A Nanobody Against a DUF2634 Domain-Containing Protein

The surface the nanobody covers on this DUF2634 domain-containing protein from Harryflintia acetispora includes a strand near the C-terminus and the side of a neighboring helix. The strand offers exposed backbone groups for hydrogen bonding, and the helix offers a partly hydrophobic face. All structures and outcomes here come from a structural model, so they are plausible predictions that no measurement has verified.

Target: MDSKLKNGDHARDARGLSIPLDADGLLIQNAMIRLMVKKGSFPLNRELGSLLWRLPRDTAGANALVSGYVQEALGPLRGVQVDGASCAYAGDRLTVHVSLTLRESKKTVELGVAL

Starting nanobody: EVQLQASGGGLVQAGGSLRLSCAASGRTESTFTMAWFRQAPGKEREFVTAINLRGNIKSYTDSVKGRFTISRDNAKNTVYLEMNSLKPEDTAVYYCATSTLKADWTYSDESDYDYWGQGTQVTVSS

Residues are numbered sequentially along each chain, without an antibody numbering scheme. At the start, the binder's Asn56, Lys58 and Tyr60, in and just after CDR2, pair through their backbones with the target's Gly112, Glu110 and Thr108, respectively. The binder's Ile57 and, in CDR3, Trp105 lie against the helix. Every swap is made in the binder, and each design is compared with the baseline, the best design so far.

The first design, Trp105Leu, is predicted to destabilize the complex greatly. Tryptophan rests on the target's Gly25 and Gln29, whereas with leucine the model finds no reliable binding position. Glycine leaves a helix surface open, and a broad ring may cover it better in this setting.

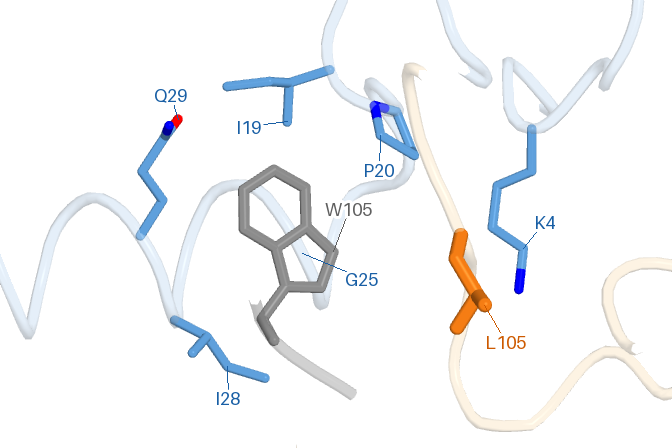
Trp105Leu near the target's Gly25, Ile28 and Gln29, with the old side chain gray, the new one orange and target residues blue. Throughout, dashed lines are the polar contacts of just the one model drawn; the text follows the consensus of the predictions, so the two can differ.

For Ile57Asp + Ser111Asn, the predicted effect is strongly negative. Ile57 sits among the target's Ile28, Met32 and Leu111, while the binder's Ser111 has no lasting contact. The variant cannot be placed with confidence. Burying a carboxylate among hydrophobic side chains is a likely cause, though the swaps are not tested separately.

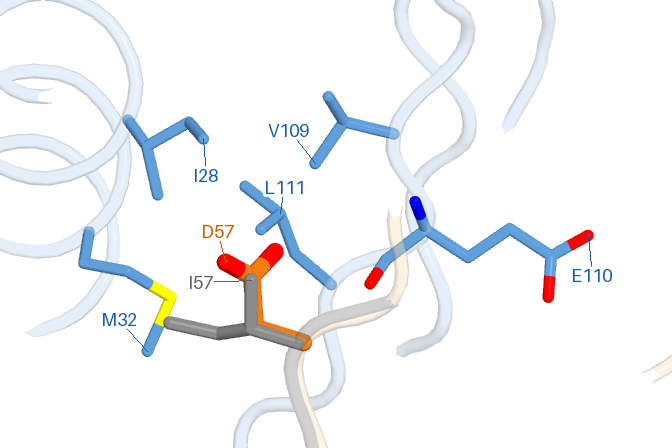
Ile57Asp beside the target's Ile28, Met32 and Leu111.

Asn56Asp + Trp105Gly also has a large negative predicted effect. Asn56 hydrogen-bonds to the backbone of the target's Gly112 through both its main chain and its side chain. Aspartate lacks the amide's hydrogen-bond donor, and glycine removes the ring that covers the helix. Either loss could explain why no dependable arrangement emerges.

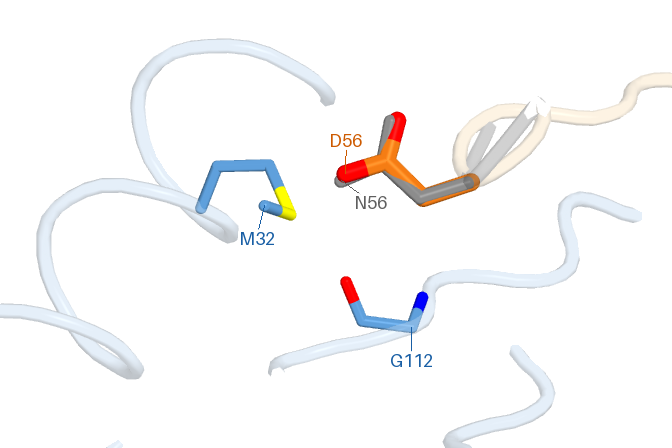
Asn56Asp with the target's Met32 and Gly112.

Lys58Leu + Asp109Ser is predicted to destabilize the complex severely. The binder's Asp109 has no persistent contact, and Lys58 bonds to the target's Glu110 through backbone atoms that leucine also has. The contacts therefore do not explain why the docking becomes uncertain.

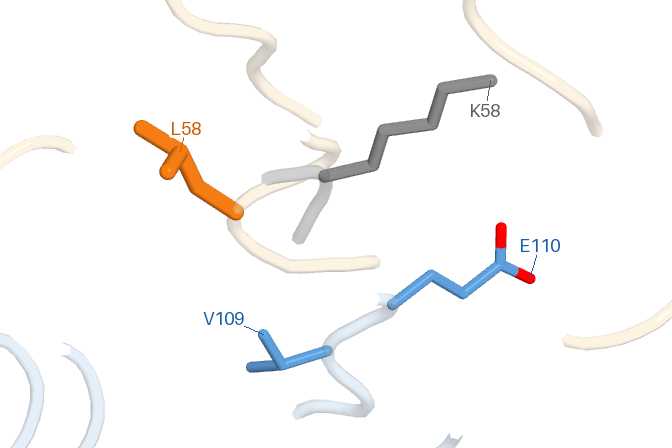
Lys58Leu next to the target's Val109 and Glu110.

With Ile57Ala + Ala103Val, the predicted effect is again sharply negative, and no convincing complex forms. Ala103 has no regular partner on the target. Alanine at 57 is nonpolar but probably too short to fill the space among the target's Ile28, Met32 and Leu111.

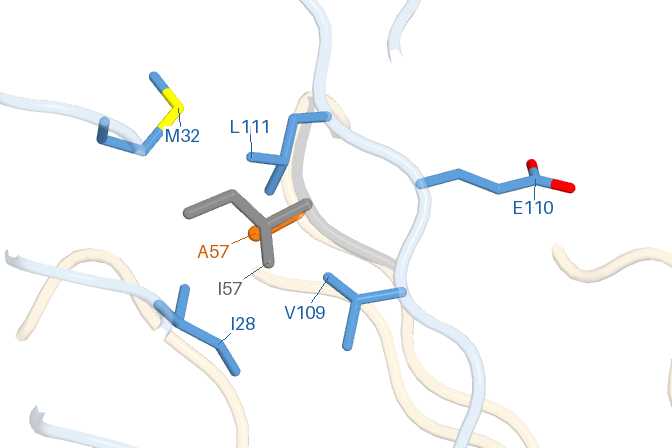
Ile57Ala facing the target's Ile28, Met32 and Leu111.

Ile57Tyr + Leu101Val is predicted to be highly destabilizing. Leu101 makes no stable contact, so suspicion falls on position 57, where a rigid aromatic ring may not fit the space that isoleucine occupies. The model gives no trustworthy placement with which to check this.

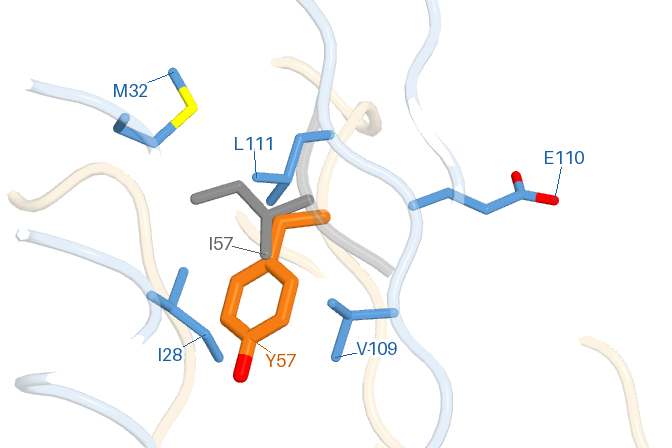
Ile57Tyr among the target's Ile28, Met32 and Leu111.

Lys102Gln + Ala103Ser is predicted to stabilize the complex. Lys102 only grazes the target's Asp13, Gln102 only grazes its Ser18, and position 103 stays free of steady contact. The nanobody shifts, however, bringing its Trp105 onto the target's Ile28 and its Tyr107 onto Leu21. The benefit may come indirectly from how CDR3 sits, and neither swap can be credited alone. Both enter the baseline.

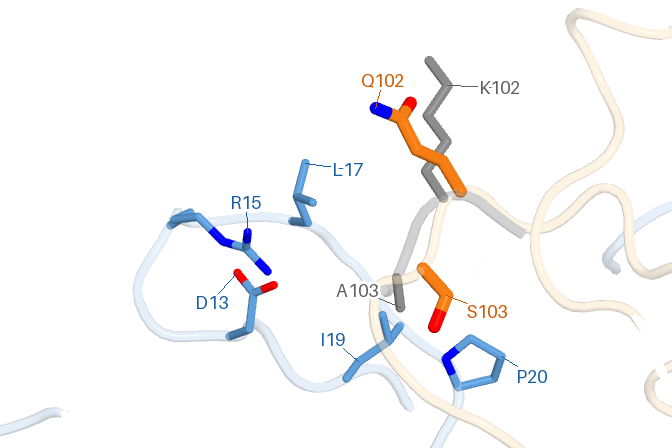
Lys102Gln + Ala103Ser near the target's Asp13, Arg15, Ile19 and Pro20.

The predicted effect of Asn56Phe is strongly negative. Phenylalanine cannot reproduce the side-chain hydrogen bond to the target's Gly112 and adds bulk beside the paired strands, and the binding position becomes unreliable. Because this swap comes alone, it implicates position 56 directly.

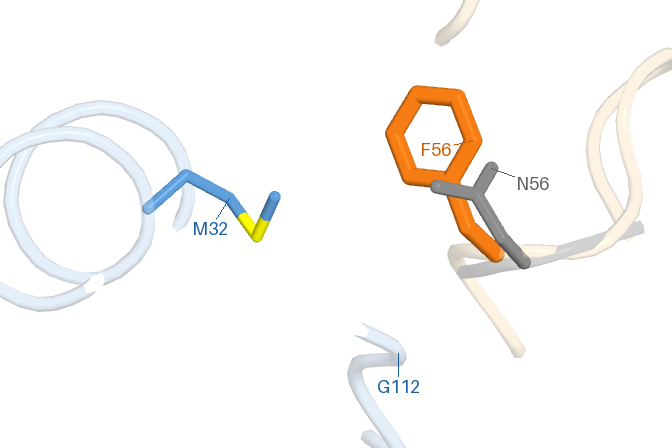
Asn56Phe beside the target's Met32 and Gly112.

Lys58His + Tyr115Leu is predicted to destabilize the complex greatly, leaving no well-defined docking. The binder's Tyr115 has no consistent contact, and histidine could in principle keep the backbone bond to the target's Glu110. Lysine's positive charge may suit that acidic neighbor, but this is conjecture.

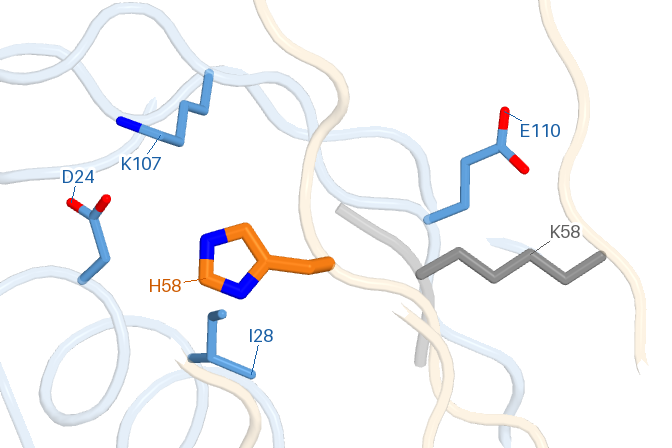
Lys58His with the target's Asp24, Ile28, Lys107 and Glu110.

Asn56Arg + Lys58Asn has a large negative predicted effect. Both original residues pair with the target strand, at Gly112 and Glu110, and the model cannot position the variant securely. Arginine can donate hydrogen bonds, but it may be too long to stand in for asparagine.

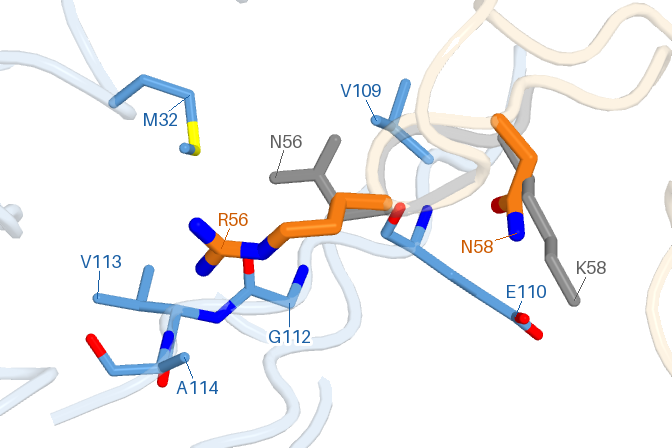
Asn56Arg + Lys58Asn along the target's Val109, Glu110 and Gly112.

For Ser59Gly + Ser103Asn, the prediction is severe destabilization. Ser59 merely brushes the target's Thr108 and Val109, and Ser103 has no steady partner, so lost contacts hardly account for the lack of a credible complex. A flexible glycine might loosen the binder's pairing strand.

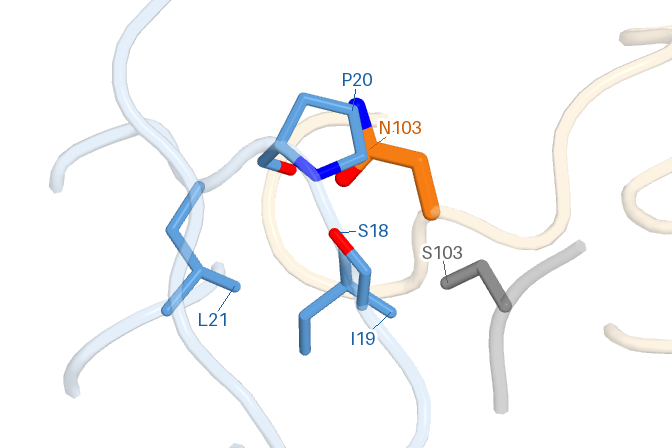
Ser103Asn near the target's Ser18, Ile19, Pro20 and Leu21.

The predicted effect of Asn56Ala + Ile57Met is strongly negative as well. Alanine gives up the side-chain bond to the target's Gly112, and a flexible methionine replaces the branched isoleucine, which in this baseline touches the target's Ile28 and Leu111. No reliable placement results. With position 56 also changed, this says little about methionine itself.

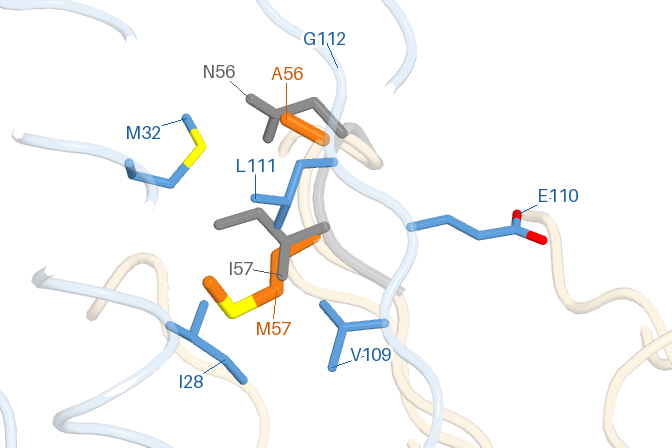
Asn56Ala + Ile57Met beside the target's Ile28, Met32, Leu111 and Gly112.

Arg54Lys + Trp105Leu is predicted to stabilize the complex. Neither residue at 54 keeps a contact with the target. Tryptophan in this baseline spreads over the target's Ile19, Leu21, Ile28, Gln29 and Met32, whereas leucine settles on Gly25 and Gln29. As the nanobody shifts, its Lys65 leaves the target's Thr108 and its Tyr107 leaves Leu21, so the contacts do not explain the gain.

The same leucine is strongly unfavorable in the first design. Its effect evidently depends on context, here some combination of Lys54, Gln102 and Ser103, and tryptophan is not indispensable. Both swaps are carried forward.

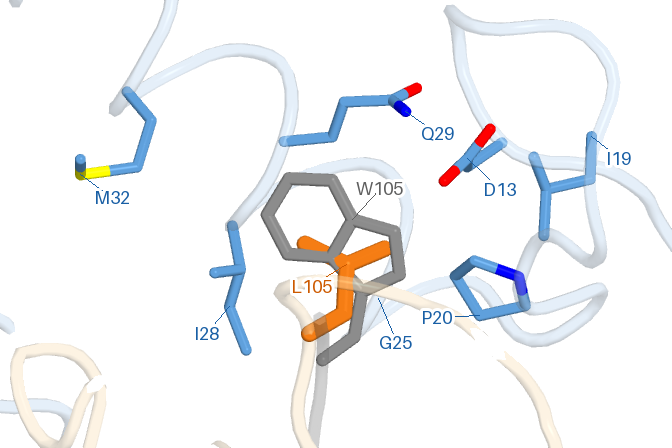
Trp105Leu with the target's Ile19, Gly25, Ile28, Gln29 and Met32.

Ile57Arg + Leu105Met has a sharply negative predicted effect, with no dependable binding position. Arginine brings a long, charged side chain to the target's Ile28, Met32 and Leu111. That seems more disruptive than methionine replacing leucine over the target's Gly25 and Gln29, although the contributions cannot be separated.

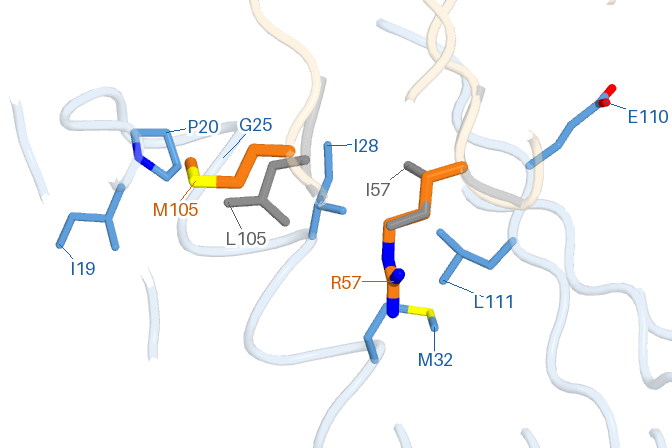
Ile57Arg + Leu105Met near the target's Gly25, Ile28, Met32 and Leu111.

The predicted effect of Leu101Ser is positive. Leucine has no lasting contact, but serine lies against the target's Leu21. The nanobody moves so that its Lys65 regains the target's Thr108, its Tyr107 meets Asp22, and its Ser108 hydrogen-bonds to Asp24. A smaller residue may let CDR3 settle closer to the target. Ser101 joins the baseline.

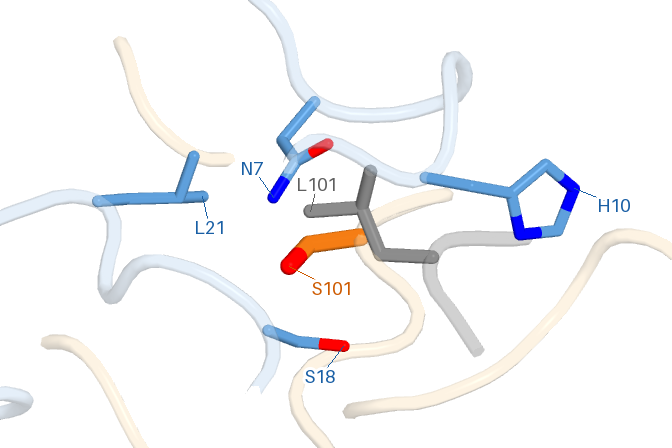
Leu101Ser near the target's Asn7, His10, Ser18 and Leu21.

Gln102Tyr is predicted to destabilize the complex. Glutamine just skims the target's Asn7, while tyrosine gains a hydrogen bond to Ser18 through its backbone. The binder shifts, though, and its Ser108 loses the bond to the target's Asp24. The new contact apparently fails to offset the rearrangement, and Gln102 stays.

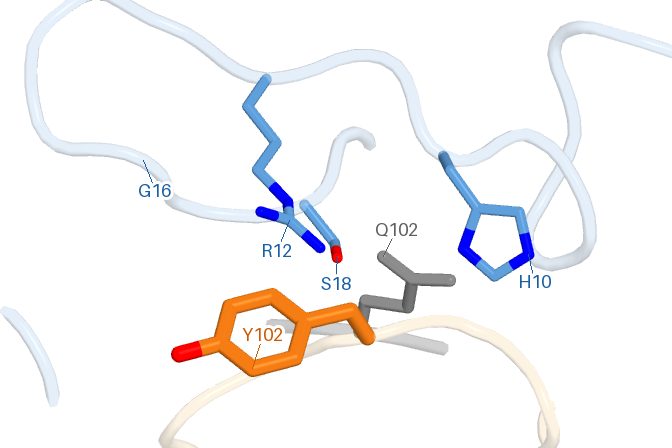
Gln102Tyr with the target's His10, Arg12, Gly16 and Ser18.

With Ser101Met + Ser108Thr, the predicted effect is negative. Position 101 trades the target's Leu21 for Ile19, and the binder's new threonine leans on the target's Lys107 instead of bonding to Asp24. The binder's Tyr107 also slips off the target's Asp22. Either larger side chain could be displacing the loop, and the baseline keeps both serines.

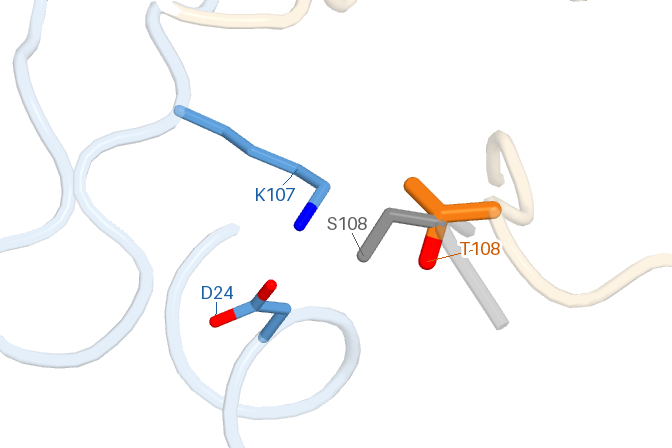
Ser108Thr with the target's Asp24 and Lys107.

The best design overall carries Arg54Lys + Leu101Ser + Lys102Gln + Ala103Ser + Trp105Leu. Its predicted effect relative to the start is strongly positive, and its interface is modelled with confidence.

Final nanobody: EVQLQASGGGLVQAGGSLRLSCAASGRTESTFTMAWFRQAPGKEREFVTAINLKGNIKSYTDSVKGRFTISRDNAKNTVYLEMNSLKPEDTAVYYCATSTSQSDLTYSDESDYDYWGQGTQVTVSS

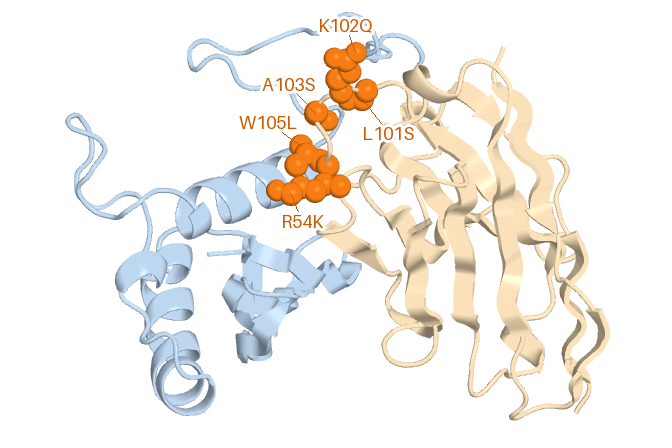
The final complex, with the target pale blue, the binder pale orange and side chains that differ from the start as orange spheres.

Against this target, the predictions favor an intact pairing strand. The binder's Asn56, Lys58 and Tyr60 bond to the target's Gly112, Glu110 and Thr108, with the binder's Phe47 and Thr61 resting on Lys107 and its Lys65 on Thr108. Position 56 appears to need a compact amide, and position 57 a branched hydrophobic side chain that fits Ile28, Met32 and Leu111. Every design that alters binder positions 56 to 59 is predicted to be much less stable, though only Asn56Phe isolates a swap. Charge or a large change in size at 57, and bulk at 56, are best avoided.

In CDR3, the predictions favor a small residue at 101 against the target's Leu21, glutamine over tyrosine at 102, and serine at 108 bonded to the target's Asp24. Position 105 suits a hydrophobic side chain over the target's Gly25, Ile28 and Gln29, with leucine favored only alongside the other swaps. The binder's Tyr107 covers the target's Pro20, Leu21, Asp22 and Gly25. Its Asp109 forms a salt bridge with the target's Lys4, although both Asp109 and the binder's Asp112 lie near the like charge of the target's Asp22. Enlarging 101 or 102 to reach a new contact is disfavored in the designs tried, probably because it disturbs how the rest of the loop sits.